# Antibody Fv variants against an RNA polymerase alpha C-terminal domain protein

Target sequence: MTEANSGHPFPPGMSRPALQALEVAGITSLEDIARHSEAELLKLHGFGPKSIRILRPALEQIGLAFAESGKKR

Starting Fv: VH: QVQLVQSGAEVKKPGASVKVSCKASGYTFLDDIIEWVRQAPRQGLEWMGEILIGINVTRLNQKFKDRVTMTRDTSTSTVYMELSSLRSEDTAVYYCARETFTDVIDYWGQGTLVTVSS VL: DIVMTQTPLSLSVTPGQPASISCRSSQSVLTGSGTNQLYWYLHKPGQPPQLLIYEASNRASGVPDRFSGSGSGTDFTLKISRVEAEDVGVYYCMQGLELPFTFGGGTKVEIK

Modelled complex:
Amino acid sequence: MTEANSGHPFPPGMSRPALQALEVAGITSLEDIARHSEAELLKLHGFGPKSIRILRPALEQIGLAFAESGKKR
Amino acid sequence: QVQLVQSGAEVKKPGASVKVSCKASGYTFLDDIIEWVRQAPRQGLEWMGEILIGINVTRLNQKFKDRVTMTRDTSTSTVYMELSSLRSEDTAVYYCARETFTDVIDYWGQGTLVTVSS
Amino acid sequence: DIVMTQTPLSLSVTPGQPASISCRSSQSVLTGSGTNQLYWYLHKPGQPPQLLIYEASNRASGVPDRFSGSGSGTDFTLKISRVEAEDVGVYYCMQGLELPFTFGGGTKVEIK
Repeated sequence: MTEANSGHPFPPGMSRPALQALEVAGITSLEDIARHSEAELLKLHGFGPKSIRILRPALEQIGLAFAESGKKR
Repeated sequence: QVQLVQSGAEVKKPGASVKVSCKASGYTFLDDIIEWVRQAPRQGLEWMGEILIGINVTRLNQKFKDRVTMTRDTSTSTVYMELSSLRSEDTAVYYCARETFTDVIDYWGQGTLVTVSS
Repeated sequence: DIVMTQTPLSLSVTPGQPASISCRSSQSVLTGSGTNQLYWYLHKPGQPPQLLIYEASNRASGVPDRFSGSGSGTDFTLKISRVEAEDVGVYYCMQGLELPFTFGGGTKVEIK
């Protein structure tokens, strides 16, 4: 199903429900994560604030960040 | 079975530093986030910060950020919290804690009493 | 920082009677997926804190069913349907939505 790609893998500490939520959404790398805002990802079942706490510094280590929140501030 | 075993009580003078250890046992050390929480006498619980062990990143309560350092030693499955420039207000029991199954702090070490007195 | 306010500060309860503790947050602790990042701990003398309730309403493993949590957003309640001697200690709420994690001031529960 998911194939290896050129993106950076997810860091240690991600829960199984969070990883499953990302897989279902087709998100397989830190580069994919960076295309989404925190708010979008927090709507996924199984993906919660702990996942954001883990992913944000992982993105920063490779020079990335979550996308800015979508429309309609 | 996850255990967090902390170093023993310390007595320090104002201006000194203290380094508290927290040894974890379990297969998932690199997956852990270790939290540090303290309680001063007759006070509530206060979160000091956390270390994301797998990527060696710390996030600190702004109140302490210039005085707290958190480090890890993966070969011994141990995290350390060092608090510098101690004041009498830093007298407290210091706990390390982790998240096991709930994605929230649900397991605590036994606590380390640090007494700061002149 | 999210401020957590608990009431009452102390509670003296006849054994077997109910107790209720309130916790209010200065802003919502509800995530976009509908989970409340609100947790209840019991701190008994000589022991580390013990998780009782996670995500506002779920009992942690081994916690008796006389403990229940409710509420959403900014207003939360911990109830003990029948207080027993082993329930004595200080109860804290905590928000886990944003760093720094912050605790309420605590509610001391005693048996009279």

The target was an RNA polymerase alpha subunit C-terminal domain-containing protein from the Terrabacteria group. Binder residues are marked VH or VL, and residues without a chain label belong to the target. Numbering is sequential along each chain and follows no antibody scheme.

The site centred on a helix carrying the basic Lys50, Arg53 and Arg56 among the nonpolar Pro49, Ile54 and Pro57, with Leu42 and Lys43 on a neighbouring helix and the Pro11 to Ser15 loop nearby. In the starting Fv, VH Glu35, VH Glu50 and VH Glu99 formed salt bridges with Arg53, while CDR-L1 met Leu42, Lys43 and Pro49. All structures were modelled, and each outcome came from scoring a predicted interface, with nothing measured at the bench.

Each mutant was built on and compared with the reference, the best design up to that point.

## 1. VH I33S

VH Ile33, in CDR-H1, rested against Lys50 and Ile54. The serine mutant ranked worse and was dropped. It could not be placed reliably on the target, so lost nonpolar contact was only a possible explanation.

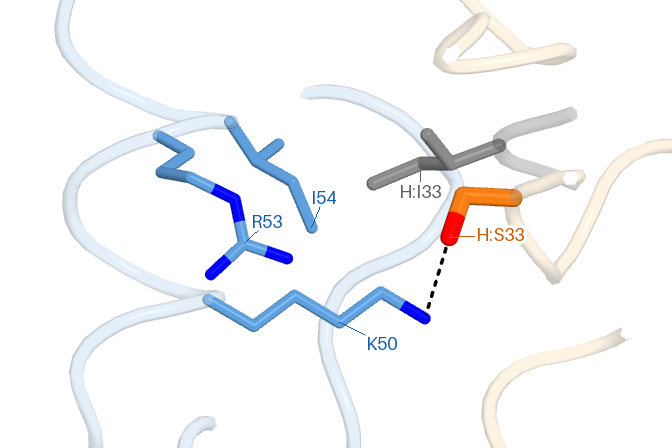
VH I33S near Lys50, Arg53 and Ile54, with the old side chain gray, the new one orange and target residues blue. Dashes in these pictures mark polar contacts in a single prediction; the discussion ignores those that don't recur across predictions.

## 2. VH L52Q

VH Leu52, in CDR-H2, only grazed Arg53, Ile54 and Pro57. Computed binding went up with glutamine, and this mutant became the reference. VH Gln52 lay against Ile54 and hydrogen-bonded to its backbone, while VH Arg59 no longer sat close to the like-charged Arg56. Both the polar anchor and the eased repulsion may have helped.

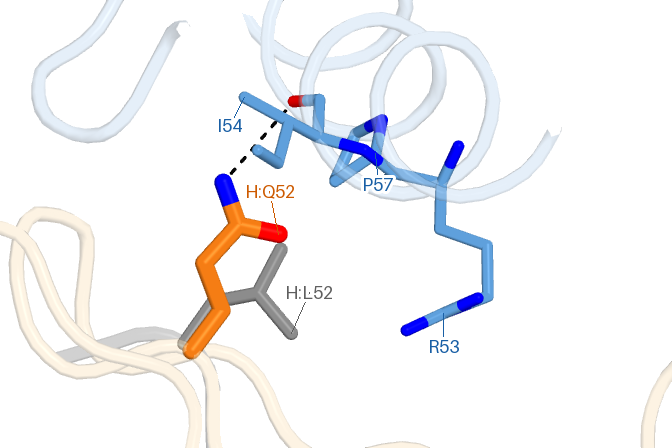
VH L52Q with Arg53, Ile54 and Pro57.

## 3. VH I33S + VH F101S

VH Ile33 contacted Lys50 and Ile54, and VH Phe101 in CDR-H3 brushed Ser15. The double mutant came out behind in the prediction, leaving the reference unchanged.

VH Ser33 hydrogen-bonded to Lys50, VH Ser101 settled against Ser15, and VH Asp103 gained contact with Gly48 and the Lys50 backbone. However, the hydrogen bond from VH Gln52 to Ile54 and the salt bridge from VH Glu99 to Lys50 disappeared. In this background, the losses may have outweighed the gains.

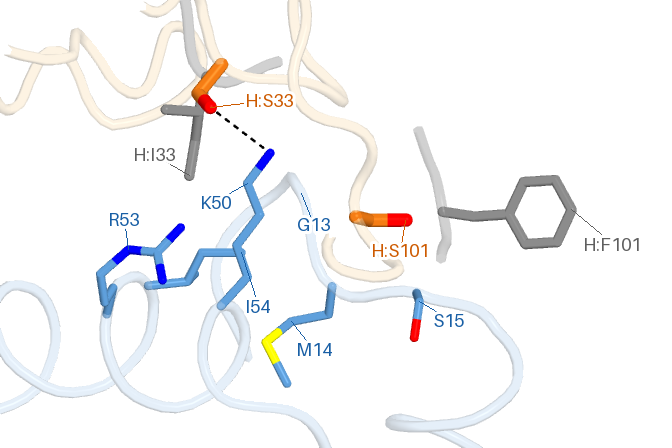
VH I33S + VH F101S with Ser15, Lys50, Arg53 and Ile54.

## 4. VH E50D

VH Glu50, in CDR-H2, formed a salt bridge with Arg53. Aspartate was far inferior by the score and was not kept. The model gave no dependable arrangement of the complex. Since aspartate retains the charge but is a methylene shorter, insufficient reach toward Arg53 was a plausible cause.

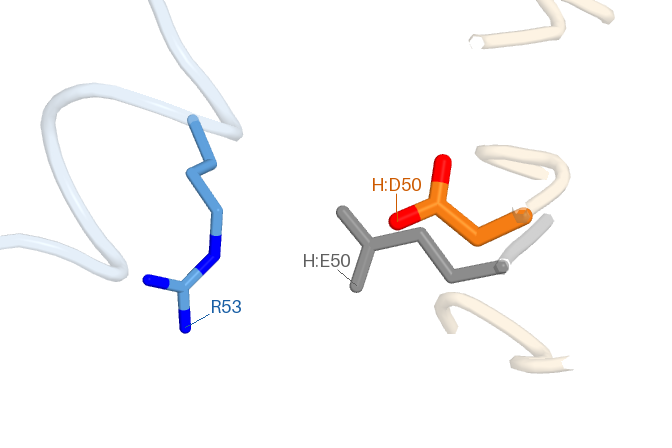
VH E50D with Arg53.

## 5. VL Q37Y

VL Gln37, in CDR-L1, leaned on Pro49. Tyrosine was predicted to improve binding and joined VH Gln52 in the reference. It also contacted Pro49, although VL Thr31 left that residue and VH Glu99 lost its salt bridge with Lys50. Aromatic faces stack well against proline rings, which probably made tyrosine the better partner.

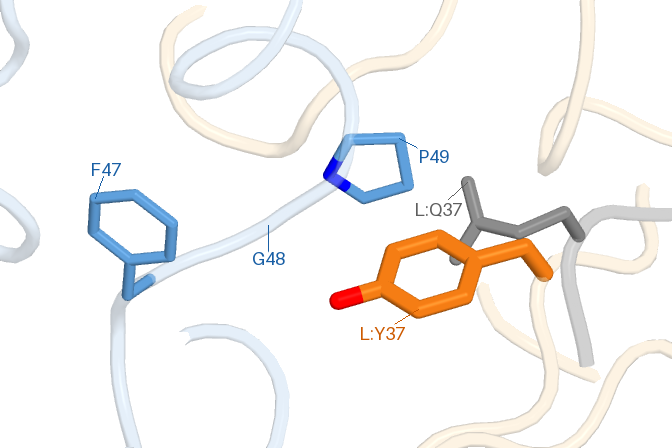
VL Q37Y with Phe47, Gly48 and Pro49.

## 6. VH I33S

In the reference carrying VL Tyr37, VH Ile33 still touched Lys50 and Ile54. Computed binding went down with serine, so the mutant was set aside. VH Ser33 hydrogen-bonded to Lys50 but did not reach Ile54. VH Glu35 also lost its salt bridge with Arg53, VH Ile55 left Pro57, and VH Glu99 stopped packing against Lys50. The new bond alone apparently did not repay these losses.

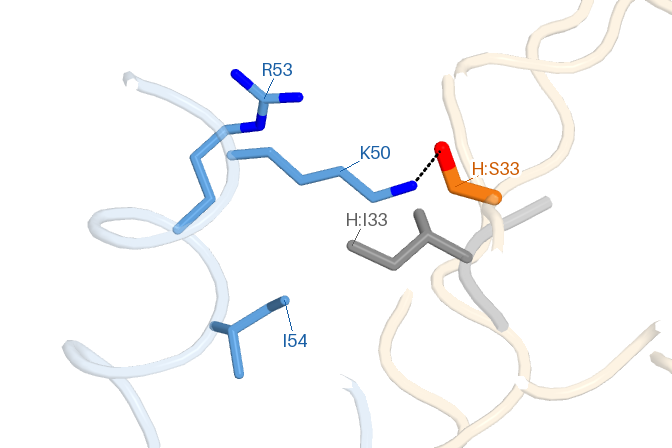
VH I33S with Lys50, Arg53 and Ile54.

## 7. VH D103L

VH Asp103, in CDR-H3, sat against Gly48 and Lys50 and hydrogen-bonded to the Lys50 backbone. The leucine mutant ranked worse, and aspartate stayed.

Leucine found no consistent contact, and VH Thr100 lost its backbone hydrogen bond to Lys50, although VH Glu99 regained its salt bridge there. A carboxylate suits the exposed backbone amides at the start of a helix, and leucine presumably could not fill that role.

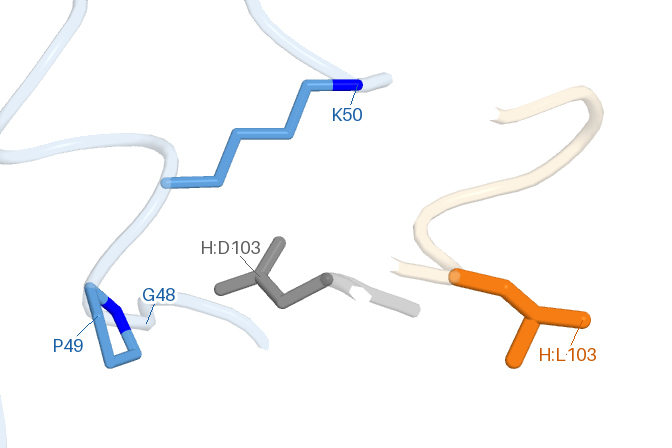
VH D103L with Gly48, Pro49 and Lys50.

## 8. VL Y37W

VL Tyr37 lay against Pro49. Tryptophan ranked about level with it, and the reference kept tyrosine. The larger ring covered Gly48 as well as Pro49, which suggested that an aromatic face on the proline was sufficient and extra area added little.

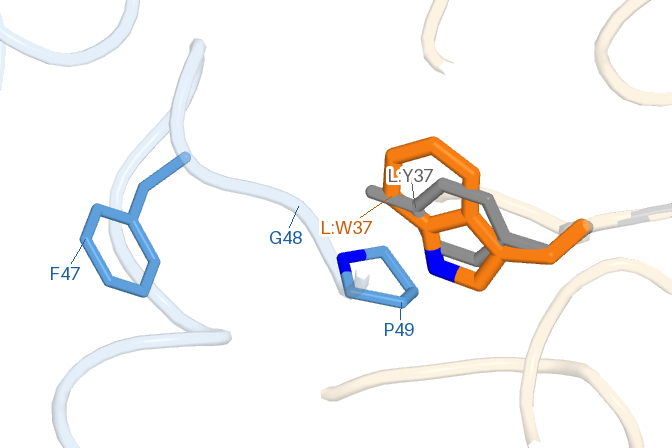
VL Y37W with Phe47, Gly48 and Pro49.

## 9. VH T100Q

VH Thr100, in CDR-H3, hydrogen-bonded to Lys50 through its own backbone. Glutamine left computed binding essentially unchanged and was not adopted. It made no persistent target contact, so neither that bond nor the threonine side chain appeared critical.

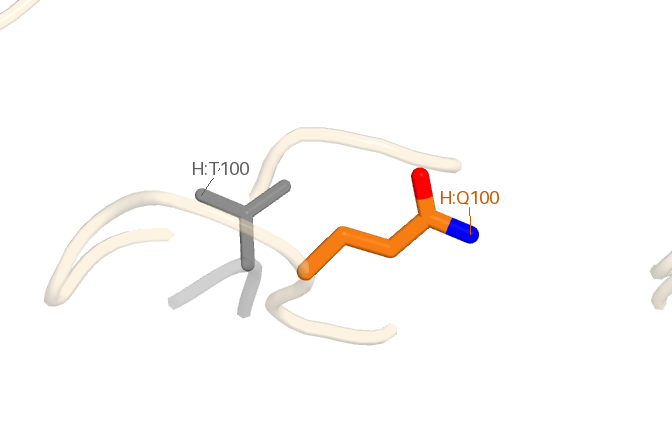
VH T100Q, with no target residue near enough to be shown.

## 10. VH I33S + VH F101S

VH Ile33 rested on Lys50 and Ile54, and VH Phe101 skimmed Ser15, now with VL Tyr37 present. The pair came out ahead in the prediction, and both serines entered the reference. VH Ser33 hydrogen-bonded to Lys50 and VH Ser101 fitted against Ser15. As in mutant 6, VH Glu35 lost its bridge to Arg53 and VH Ile55 left Pro57, so those contacts seemed dispensable here.

Only VH F101S separated this design from mutant 6. It therefore helped alongside VH Ser33, perhaps by letting CDR-H3 sit closer to the target loop, but it was never tested alone. Only VL Tyr37 separated this design from mutant 3, showing that the value of the pair depended on its background. The contacts did not clearly explain why.

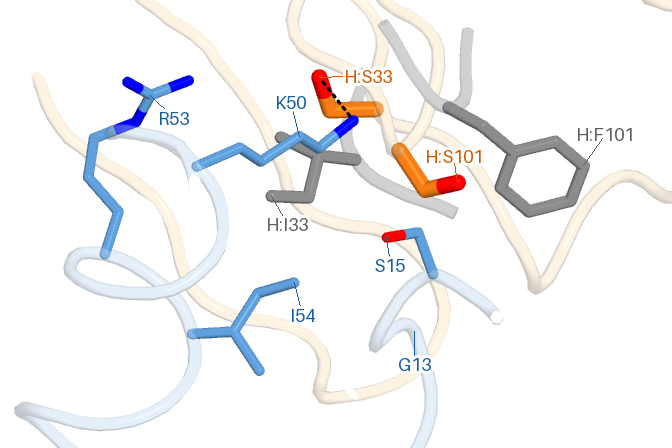
VH I33S + VH F101S with Gly13, Ser15, Lys50, Arg53 and Ile54.

## 11. VH D31Y + VL G32E

VH Asp31 in CDR-H1 had marginal contact with Gly13, as did VL Gly32 in CDR-L1 with Leu42 and Lys43. Computed binding went down sharply, and both replacements were discarded.

VH Tyr31 remained peripheral. VL Glu32 gained a salt bridge with Lys43, but the adjacent VL Ser33 lost its backbone hydrogen bond with Leu42. Replacing the flexible glycine may have distorted CDR-L1, although a cost from the tyrosine could not be excluded.

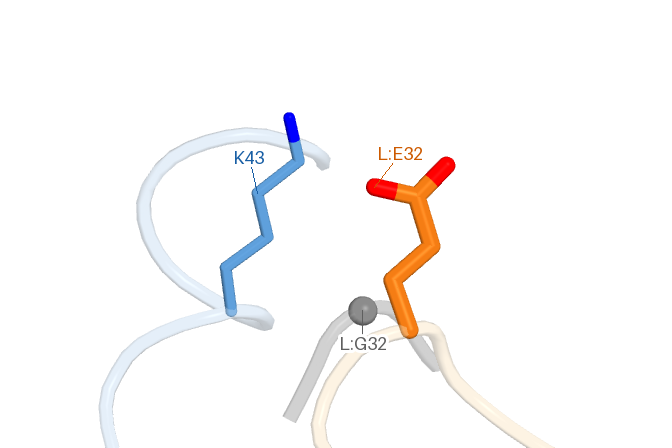
VL G32E with Lys43.

## 12. VH Q52Y + VL L99D

VH Gln52 touched Ile54, and VL Leu99 in CDR-L3 lay along Arg53. This mutant ranked far worse, and the reference stood.

VH Tyr52 spread across Lys50, Arg53 and Ile54, whereas VL Asp99 hardly reached Arg53. That arginine gained a hydrogen bond to the VL Leu97 backbone but lost its salt bridges with VH Glu50 and VH Glu99. The bulky ring, the extra acid in an already acidic pocket, or both may have displaced it.

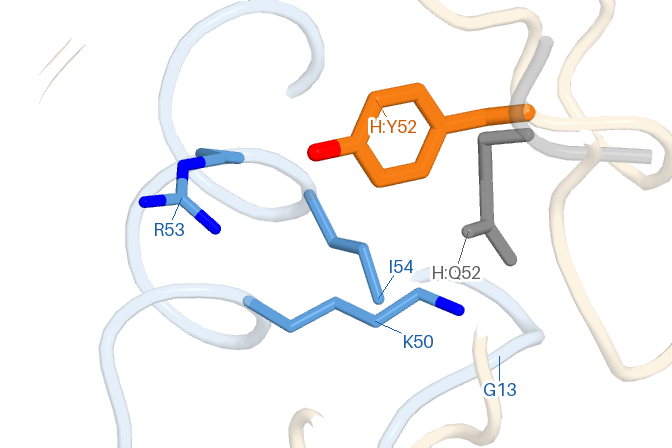
VH Q52Y with Gly13, Lys50, Arg53 and Ile54.

## 13. VH T100D + VL S33G

The VH Thr100 backbone bonded to Lys50. VL Ser33, in CDR-L1, shared a backbone-to-backbone hydrogen bond with Leu42 and touched Lys43. Together the replacements were predicted to impair binding, and neither was kept. The backbone bonds survived, but VL Gly33 no longer contacted Lys43. That loss, a looser loop or another acid in CDR-H3 could each have contributed.

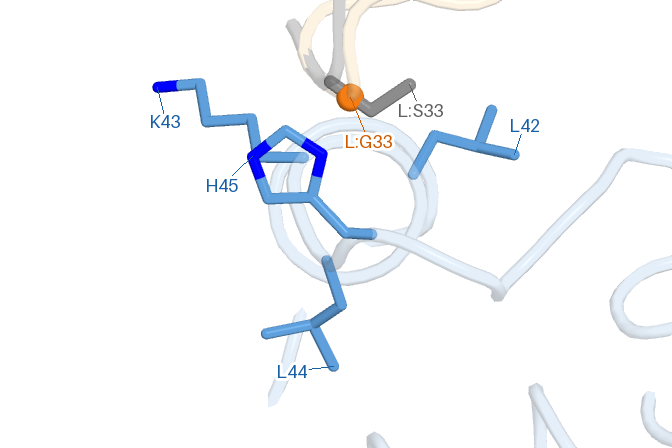
VL S33G with Leu42, Lys43, Leu44 and His45.

## 14. VH S33Y

VH Ser33 hydrogen-bonded to Lys50. Tyrosine came out far behind in the prediction, so serine remained. The ring pressed against Lys50 without that bond. In CDR-H3, VH Glu99 lost its backbone bond to Lys50, VH Ser101 left Ser15 and VH Asp103 left Gly48. Tyrosine was probably too large for a space that had held serine or isoleucine.

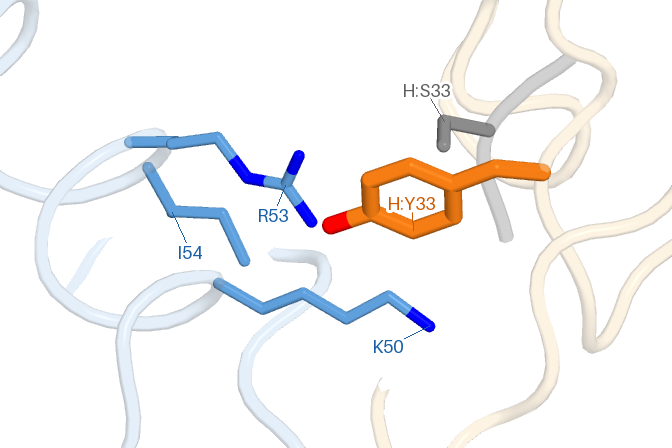
VH S33Y with Lys50, Arg53 and Ile54.

## 15. VH V57L

VH Val57, in CDR-H2, rested on Pro57. Leucine was inferior by the score and was not carried forward. It still met Pro57, but packing was lost between VH Gln52 and Ile54 and between VH Glu99 and Lys50. The longer side chain may have nudged the helix away from VH.

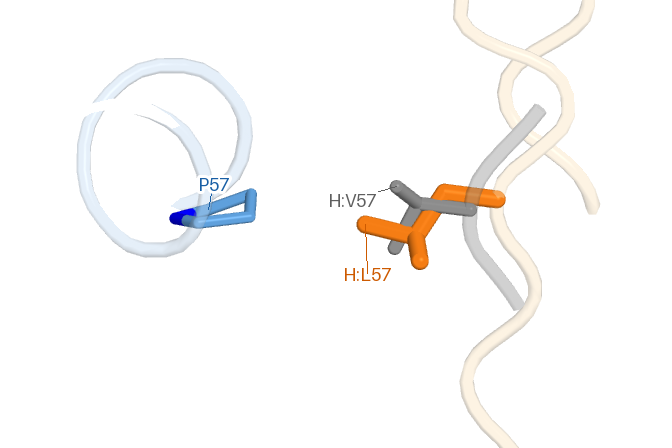
VH V57L with Pro57.

## 16. VL S33I

VL Ser33 paired with the Leu42 backbone and leaned on Lys43. Isoleucine was predicted to impair binding greatly and was rejected. It touched Lys43 and His45, but the bond with Leu42 was gone. Its branched bulk likely held the two backbones apart.

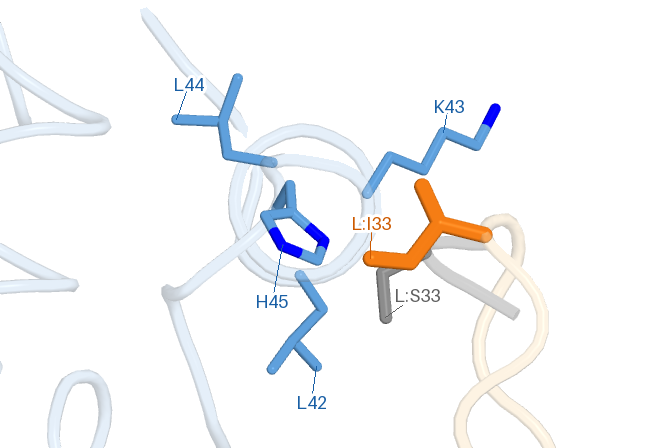
VL S33I with Leu42, Lys43, Leu44 and His45.

## 17. VL S33A

VL Ser33, still engaging Leu42 and Lys43, was replaced with alanine. The score was about the same, and serine was retained. Alanine kept the Leu42 backbone bond and touched Lys43 and His45, while VH Gln52 lost contact with Ile54. Small size thus seemed to matter more at this position than the hydroxyl.

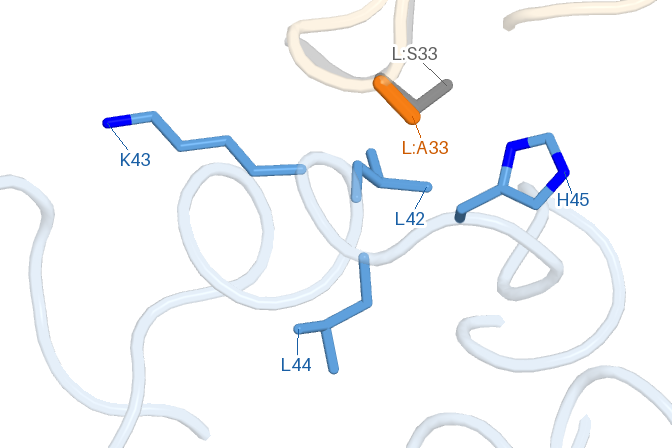
VL S33A with Leu42, Lys43, Leu44 and His45.

## 18. VH D32W

VH Asp32, in CDR-H1, made only glancing contact with Lys50. The tryptophan mutant ranked far worse and was dropped.

Tryptophan itself scarcely met Lys50, but its surroundings shifted. VH Ser33 lost its bond to Lys50, VH Asp103 left Gly48, VH Ile55 moved from Pro12 to Pro57, and VL Leu97 reached Pro49. The cost was probably indirect, through an altered loop shape or less negative charge near Lys50.

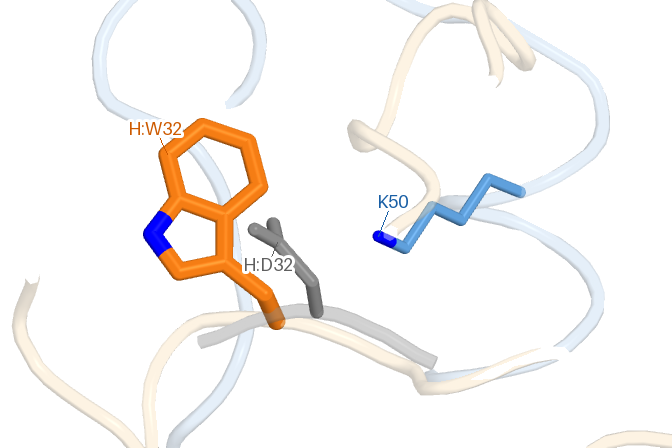
VH D32W with Lys50.

## The resulting design

The best design was mutant 10, carrying VH I33S + VH L52Q + VH F101S + VL Q37Y. It ranked far better than the starting Fv, and its interface was predicted with confidence.

Final Fv: VH: QVQLVQSGAEVKKPGASVKVSCKASGYTFLDDSIEWVRQAPRQGLEWMGEIQIGINVTRLNQKFKDRVTMTRDTSTSTVYMELSSLRSEDTAVYYCARETSTDVIDYWGQGTLVTVSS VL: DIVMTQTPLSLSVTPGQPASISCRSSQSVLTGSGTNYLYWYLHKPGQPPQLLIYEASNRASGVPDRFSGSGSGTDFTLKISRVEAEDVGVYYCMQGLELPFTFGGGTKVEIK

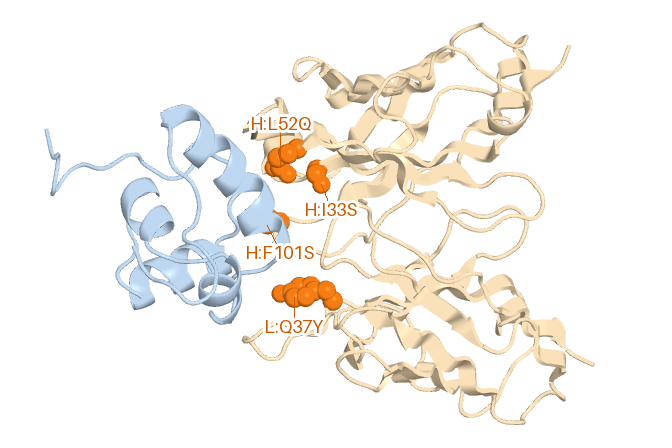
The whole final complex, with the target pale blue, the binder pale orange and side chains that differ from the start as orange spheres.

## What the target wants from a binder

The predictions favored acidic and polar groups placed precisely around Lys50 and Arg53. Arg53 was held by VH Glu50 and VH Glu99, with VL Leu99 alongside, and VH position 50 appeared to need the length of glutamate. VH Asp103 suited the Lys50 backbone. Further along the helix, glutamine was preferred to leucine at VH 52 against Ile54, and valine to leucine at VH 57 against Pro57. Serine at VH 33 was favored only together with VH Ser101 and VL Tyr37.

In VL, the predictions favored an aromatic ring at position 37 over Pro49, either tyrosine or tryptophan, and serine or alanine at position 33, preserving the backbone bond with Leu42.

They disfavored bulky side chains at VH 32, VH 33 and VL 33, and leucine in place of the acid at VH 103. Mutants that added contacts while losing the Leu42 backbone bond, or the bridges from VH Glu50 and VH Glu99 to Arg53, fell far behind in computed binding.